The binder, an antibody Fv, covered a mostly helical surface of a thioesterase family protein from Synergistota, where a hydrophobic patch lay beside a cluster of charged side chains.

Target: MYHEIAISLRVRYSETDQMGIVYYANYLTWFEIGRTEYCRALGIPYTKWEEEGVLLPVVEASCRYLSPARYDDNLTVTTWVEEIKVSSMRFGYRIEREEDKKTLAEGTTRHAFVDKEGKLLRRKHPFYLWIQKLIEEK

Starting design: VH: QITLKESGPTLVKPTQTLTLTCTFSGFTLNAMAIGVSWIRQPPGKALEWLASIFSNDIKTYNPSLKSRLTVTKDTSKNQVVLTMTNMDPVDTATYYCARQDSFYLDYWGQGTLVTVSS VL: DIQMTQSPSSLSTSVGDRVTITCRASQDIRFALAWYQQKPGKAPKLLIYDKSKLQSGVASRFSGSGSGTDFTFTISSLQPEDVATYFCQQAGNLVITFGQGTKLEIK

Structure prediction before any mutation:
Amino acid sequence: MYHEIAISLRVRYSETDQMGIVYYANYLTWFEIGRTEYCRALGIPYTKWEEEGVLLPVVEASCRYLSPARYDDNLTVTTWVEEIKVSSMRFGYRIEREEDKKTLAEGTTRHAFVDKEGKLLRRKHPFYLWIQKLIEEK
Amino acid sequence: QITLKESGPTLVKPTQTLTLTCTFSGFTLNAMAIGVSWIRQPPGKALEWLASIFSNDIKTYNPSLKSRLTVTKDTSKNQVVLTMTNMDPVDTATYYCARQDSFYLDYWGQGTLVTVSS
Amino acid sequence: DIQMTQSPSSLSTSVGDRVTITCRASQDIRFALAWYQQKPGKAPKLLIYDKSKLQSGVASRFSGSGSGTDFTFTISSLQPEDVATYFCQQAGNLVITFGQGTKLEIK
């Protein structure tokens, strides 16, 4: 249904608390890695967006923590686009532990398309059109 | 190292269906933004894009020709196939396949001249 | 449908001269613009992508500039091997459209 991009990472000691459990905010960093690699796989990395004056501030983030990630876990971060509009888009995320295939977290981020002055972009642009075509079901 | 080669008939009669195969090497259709495109060029005229197909099986077509075109792929053979129905003498052209990286055509085949005449 | 209007249609100039070719898009295409070189009997070769980025292995005398609807291709000092037809290409609406070409010759 969605076109997904998956990447692998290993939980670092610096990402955990004194009990070896991943601090909740690091899940959002993993989401960022996921969407960065998603756009890179599309051939439109974030640096290309910025170079053309399209900024992508996060305007909403959600994360549901289903089971803790621990130091030295191998994780799969899966990213897709759930929705794209002329002025915004929403990514979806799933984080799974590779060893047991357990889903550890799910979430979303919504991003506005703004210019360097912070104004919403209200016209279709190649980034919008490409991603819209990609999330069509065929 | 990257190469593409067009193969198929060089002479087609009006109303027949043209089938061309692009065989490529030095890359695979395994990255989302990588695709293969078909472009034609009538003798002495401008280039005209026909269709593209990407690794995720997304297909895009020239809107003016869409009803006549089908593009498919066989990833295991590194092949892409273009089918164009109801050929007419105005369709006489050199047909190219090319690798598409996002928006642009960075490697091209040598092309094959297809003549449509009775 | 996005129309690409390329100017001039032909150009004859001397080795060492600066060459300028323009393309105008009928709609804003932002960055989605490329330039190709085609020598007689050969397939096109990508020179410039994303309006101004030089493709790997392409000589530094070639450059591109512009944005939105107006784009310029420049050869800073024409060489004999640059005799060719040059095309612009857009993909701003996921439909690929080429300009009609500019035939470049040496006097």
């Amino acid at each position: 249904m969605y076109h997904e991009i998956a990447i692998s990472l290993r939980v670092r000691y610096s990402e955990t608390d004194q009990m070896g459990i991943v601090y909740y905010a690091n899940y959002l960093t993993w989401f960022e890695i996921g969407r960065t690699e998603y756009c890179r796989a599309l051939g439109i990395p974030y640096t290309k967006w910025e170079e053309e004056g399209v900024l992508l501030p996060v305007v909403e983030a959600s994360c549901r923590y289903l089971s803790p990630a621990r130091y030295d876990d191998n994780l799969t971060v899966t990213t897709w686009v759930e929705e794209i509009k002329v002025s915004s888009m929403r990514f979806g995320y799933r984080i799974e532990r590779e060893e047991d295939k357990k889903t550890l977290a799910e979430g979303t981020t919504r991003h506005a398309f703004v210019d360097k002055e912070g104004k919403l972009l209200r016209r279709k642009h190649p980034f919008y059109l490409w991603i819209q075509k990609l999330i069509e079901e065929k | 190292q990257i190469t593409l080669k067009e193969s198929g008939p060089t002479l087609v009669k009006p109303t027949q269906t043209l089938t061309l195969t692009c065989t490529f090497s030095g890359f695979t259709l395994n990255a989302m933004a990588i695709g293969v495109s078909w472009i034609r060029q009538p003798p002495g005229k401008a280039l005209e894009w026909l269709a593209s197909i990407f690794s995720n099986d997304i297909k895009t077509y020239n809107p003016s020709l869409k009803s006549r075109l089908t593009v498919t792929k066989d990833t295991s053979k590194n092949q892409v196939v273009l089918t164009m129905t109801n050929m007419d003498p105005v369709d006489t052209a050199t047909y190219y396949c090319a690798r598409q990286d996002s928006f642009y055509l960075d490697y091209w085949g040598q092309g094959t001249l297809v003549t449509v005449s009775s | 449908d996005i129309q690409m209007t390329q100017s001039p249609s032909s150009l004859s100039t001397s080795v060492g001269d600066r060459v300028t070719i323009t393309c105008r898009a009928s709609q804003d295409i932002r960055f989605a613009l490329a330039w190709y070189q085609q020598k007689p009997g050969k397939a096109p070769k990508l020179l410039i992508y994303d309006k101004s980025k030089l493709q790997s292995g392409v000589a530094s005398r070639f450059s591109g500039s512009g944005s939105g609807t107006d784009f310029t291709f420049t050869i800073s000092s024409l060489q004999p091997e640059d005799v060719a037809t040059y095309f612009c290409q857009q993909a701003g609406n996921l439909v690929i459209t080429f300009g009609q070409g500019t035939k470049l010759e040496i006097k």

HC and LC mark the binder's heavy and light chains, each numbered sequentially, and residues without either label belong to the target. All structures and binding effects were computed rather than measured, and reflect how a predictive model judged each mutant's interface.

At the start, HC M32, HC F54, HC F103 and LC L94 covered the hydrophobic patch around L42, W130 and L134. In CDR-L2, LC D50, LC K51 and LC K53 formed salt bridges with K48, E52 and E51, respectively.

## Mutant 1

HC F54I with LC G92S was predicted to be deleterious. HC F54 in CDR-H2 had rested against W130, while LC G92 in CDR-L3 had only grazed P126 and L129. The mutant could not be placed reliably, so lost aromatic packing remained just one possible cause.

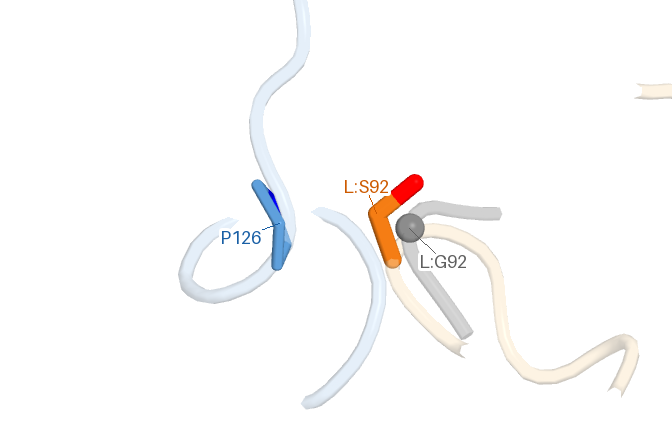
LC G92S near P126, overlaid on the earlier pose, with the old residue gray, the new one orange and the target blue. The close-ups each come from a single predicted structure, whose polar contacts are dashed; only those that persist from model to model count as bonds in the text.

## Mutant 2

Combining LC K51Y and LC L94M reduced predicted binding. Tyrosine removed the charge that had paired with E52, and flexible methionine replaced a leucine seated against L129, W130 and K133. Either could have mattered, and no dependable structure emerged.

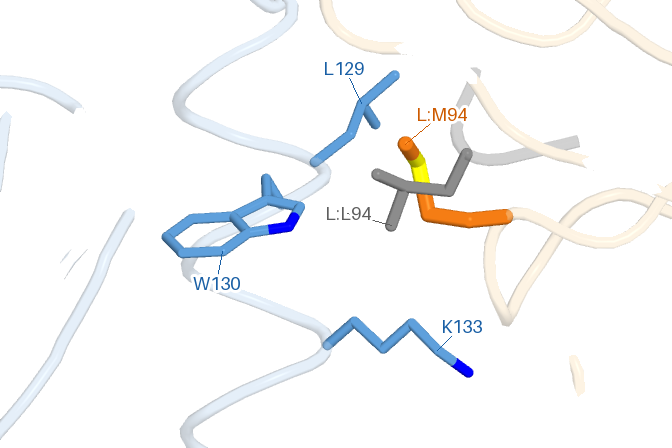
LC L94M beside L129, W130 and K133.

## Mutant 3

The predicted effect of HC M32G plus LC D50N was negative. Glycine removed the CDR-H1 side chain that had touched I5, L42 and L134, and asparagine neutralized the partner of K48. Both losses were plausible causes, though the mutant's placement was uncertain.

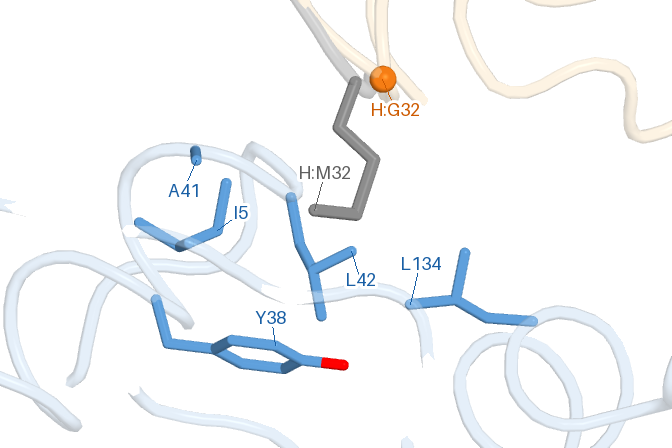
HC M32G overlaid on the earlier pose, near I5, L42 and L134.

## Mutant 4

LC I96G was predicted to be beneficial and entered the working design. Neither residue at this CDR-L3 position made lasting contact with the target. LC R30 gained packing against H125, perhaps through a loop adjustment, but direct contacts did not explain the result.

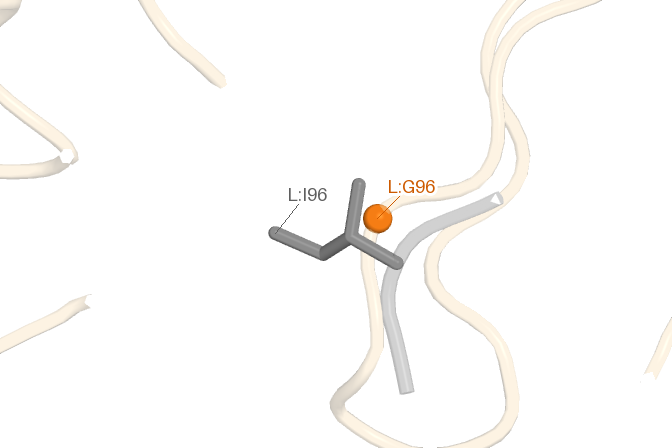
LC I96G, with no target residue close enough to be drawn.

## Mutant 5

LC K51N was predicted to be severely damaging. The shorter, neutral asparagine could not reproduce lysine's salt bridge with E52, and no reliable binding arrangement was found. Because this change came alone, it suggested that the charge pair was important.

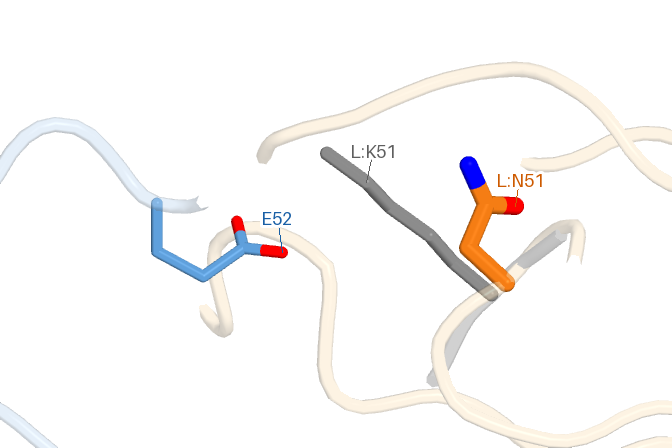
LC K51N and E52, overlaid on the earlier pose.

## Mutant 6

With HC I58F and LC K51Y, predicted binding was greatly reduced. HC I58 in CDR-H2 had lain against K133, L134 and E137. The new geometry was uncertain, and losing the partner of E52 might have been enough without any harm from the bulkier phenylalanine.

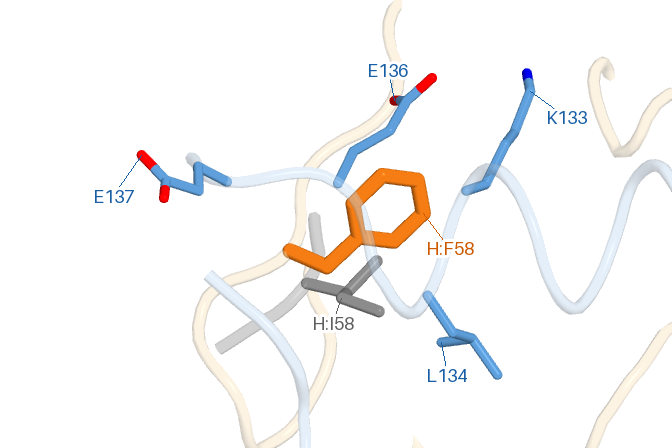
HC I58F near K133, L134, E136 and E137.

## Mutant 7

HC S102V and LC R30Y had a strongly positive predicted effect, and both were kept. In CDR-H3, valine exchanged serine's hydrogen bond to the G43 backbone for packing against G43 and W130. In CDR-L1, tyrosine gave up arginine's hydrogen bond to the E52 backbone, stayed against H125 and P126, and reached R123, which also gained a salt bridge with LC D28. Better hydrophobic burial and less positive charge near R123 may both have contributed.

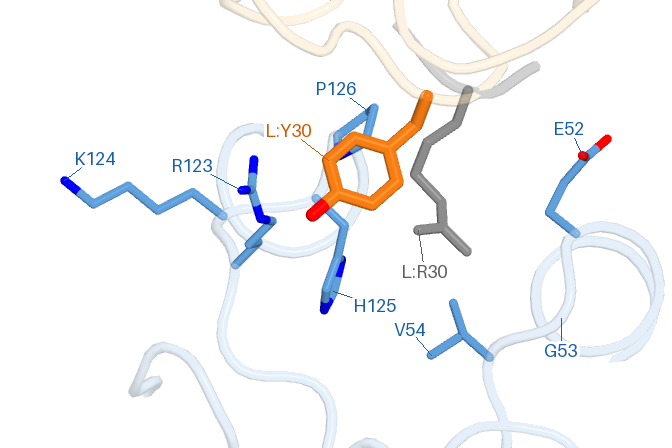
LC R30Y with E52, R123, H125 and P126.

## Mutant 8

LC I29W together with LC K51N was predicted to be very harmful, and the complex could not be modelled with confidence. LC I29 in CDR-L1 had only brushed P126. Since removing the lysine opposite E52 had been damaging by itself, tryptophan's effect remained unknown.

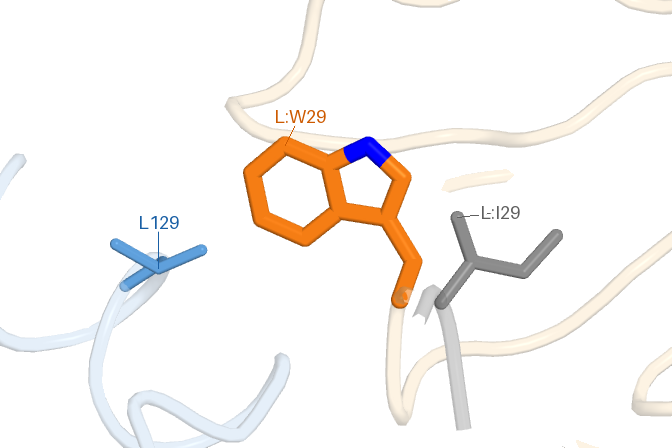
LC I29W near L129, overlaid on the earlier pose.

## Mutant 9

HC F54V plus HC V102L was predicted to be deleterious. Both positions still touched W130, and the longer leucine reached I44 and K48 instead of G43. However, HC A33 lost L42, HC F103 lost W130, and LC D28 lost R123. LC K53 gained a salt bridge with E52 but approached the like-charged K48. Resizing the side chains around W130 may have shifted the wider fit.

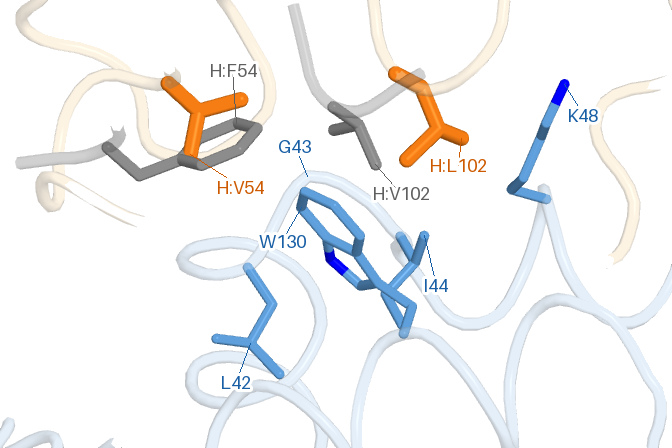
HC V102L and HC F54V with G43, I44, K48 and W130.

## Mutant 10

HC I58V with HC F103Y was predicted to be neutral and was not carried forward. The smaller valine retained K133 and L134 but lost E137. Tyrosine in CDR-H3 kept P126 and W130, lost I44 and hydrogen-bonded to the P126 backbone. That bond may have offset the lost packing, which also included HC M32 against I5 and LC Y30 against R123.

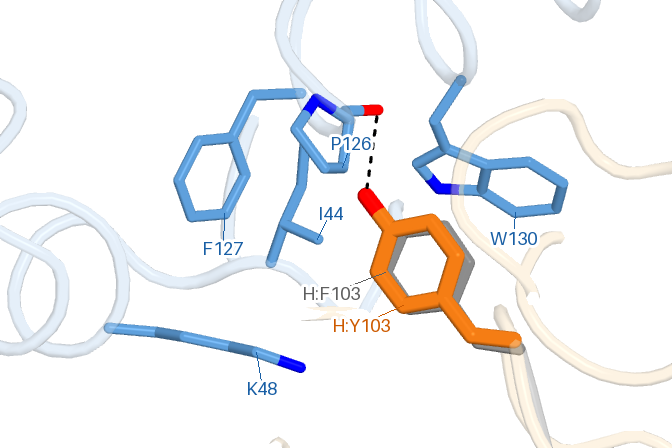
HC F103Y among I44, P126, F127 and W130.

## Mutant 11

HC N56R and HC T60S, both in CDR-H2, improved predicted binding and joined the working design. Arginine preserved the packing against the target's H3 and added a hydrogen bond to it, while serine, like threonine, hardly reached K133. The backbone of HC K59 gained a hydrogen bond to K133. These polar contacts plausibly outweighed the separation of LC Y30 from R123.

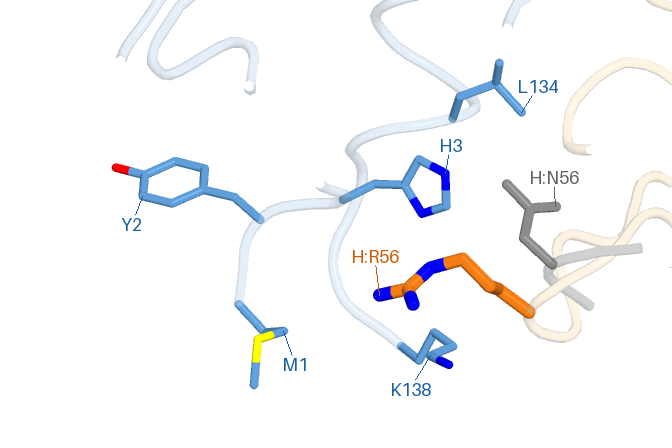
HC N56R near target residues M1, H3, L134 and K138.

## Mutant 12

The predicted effect of LC F31Y was strongly negative. This CDR-L1 phenylalanine had nestled among K48, E52, P126 and F127. Tyrosine lost K48 and P126 and picked up H125, and the salt bridge from LC K51 to E52 disappeared. The added hydroxyl may have been hard to accommodate, displacing the ring and disturbing the neighboring charge pair.

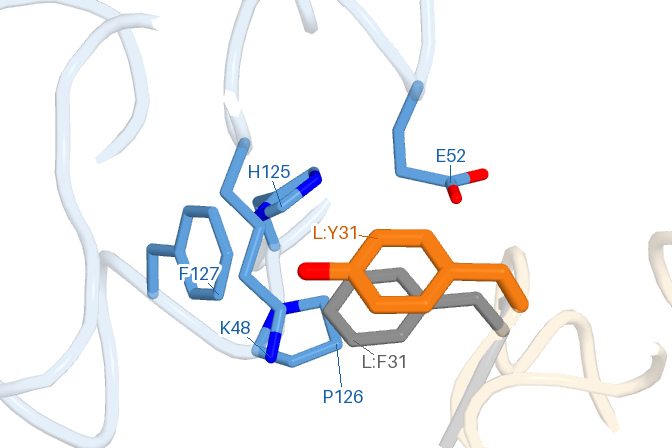
LC F31Y among K48, E52, H125, P126 and F127.

## Mutant 13

LC A32V with LC G96I was predicted to be advantageous, and both changes were retained. Valine in CDR-L1 offered P126 more hydrophobic surface than alanine had, while the restored isoleucine made no stable contact. HC M32 gained A41 and HC R56 hydrogen-bonded to the L134 backbone, although LC F31 left P126. Valine seemed the likelier contributor, since glycine had earlier been preferred at LC position 96, but it was never tested alone.

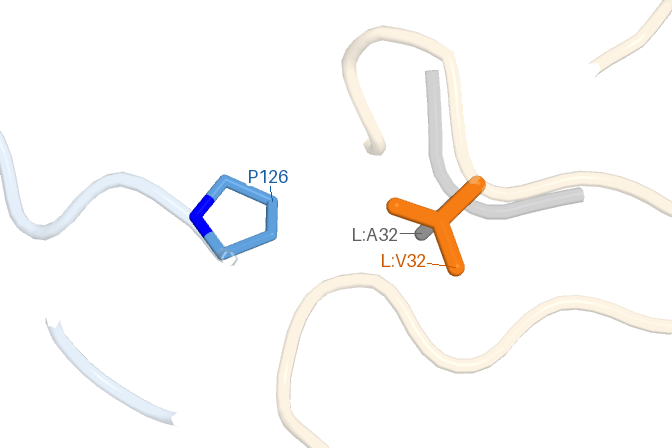
LC A32V beside P126.

## Mutant 14

Predicted binding was reduced by HC I58L plus LC F31V. Leucine kept K133 and added L134, but HC R56 lost its hydrogen bond there. Valine touched E52 and bonded to it through its own backbone, yet missed K48 and F127, probably for lack of reach. The bridge between LC K51 and E52 broke again.

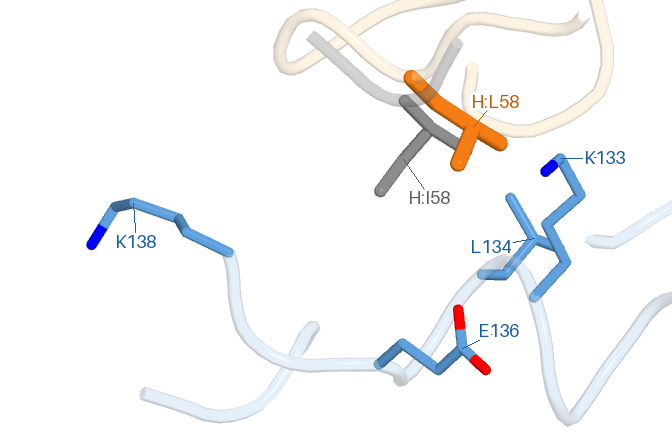
HC I58L near K133, L134, E136 and K138.

## Mutant 15

LC F31H and LC N93Y were together predicted to be harmful. Histidine hydrogen-bonded to E52 but gave up packing against K48 and F127, while tyrosine in CDR-L3 made fuller contact with L129 than asparagine had. LC K51 lost its salt bridge and LC D50 approached the like-charged E51, suggesting a poorer match to the charged cluster.

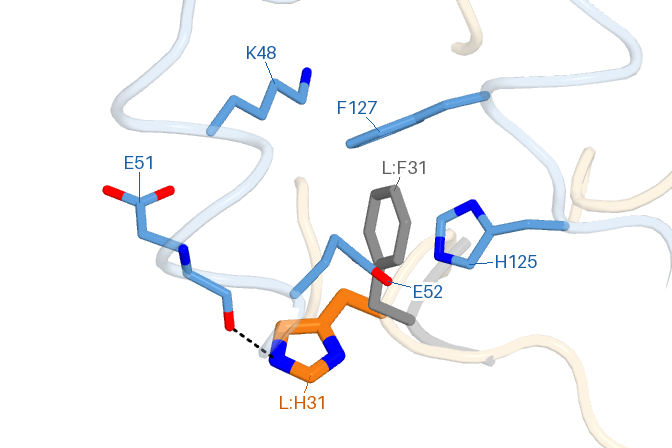
LC F31H with K48, E51, E52 and F127.

## Mutant 16

HC S60E with LC I29Y was predicted to be highly deleterious. Glutamate turned a marginal contact with K133 into a salt bridge, and tyrosine skimmed K124 and L129 instead of P126. Meanwhile HC M32 lost A41, HC R56 lost its bond to L134, and LC F31 lost K48. These scattered losses may have outweighed the gains, though they did not clearly explain so large an effect.

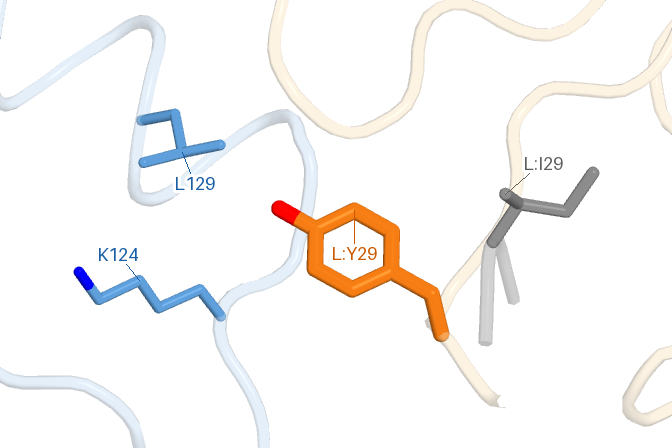
LC I29Y near K124 and L129, with the earlier binder overlaid on the new pose.

## The resulting design

Mutant 13 was the best overall, with predicted binding greatly improved over the start and a confidently modelled interface. It carried HC N56R, HC T60S, HC S102V, LC R30Y and LC A32V.

Final design: VH: QITLKESGPTLVKPTQTLTLTCTFSGFTLNAMAIGVSWIRQPPGKALEWLASIFSRDIKSYNPSLKSRLTVTKDTSKNQVVLTMTNMDPVDTATYYCARQDVFYLDYWGQGTLVTVSS VL: DIQMTQSPSSLSTSVGDRVTITCRASQDIYFVLAWYQQKPGKAPKLLIYDKSKLQSGVASRFSGSGSGTDFTFTISSLQPEDVATYFCQQAGNLVITFGQGTKLEIK

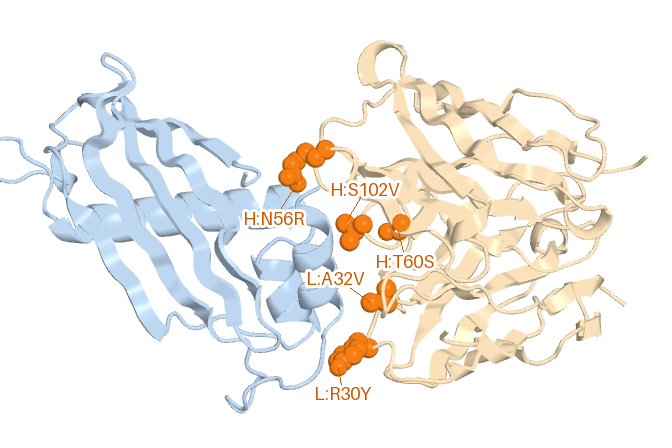
The final complex, with the target pale blue, the binder pale orange and side chains that differ from the start as orange spheres.

The predictions favored hydrophobic cover around W130, supplied by HC F54, HC V102, HC F103 and LC L94, with HC M32 against L42 and L134. They also favored aromatic LC Y30 and compact LC V32 beside P126, and hydrogen bonding from HC R56 at the edge. These preferences came from paired changes, so individual contributions remained uncertain.

The clearest preferences were for a lysine at LC position 51 facing E52, flanked by the complementary charges of LC D50 and LC K53, and a phenylalanine at LC position 31 against K48, E52 and F127. The predictions argued against neutralizing that lysine, making that ring smaller or more polar, or gaining a new contact at the expense of established ones.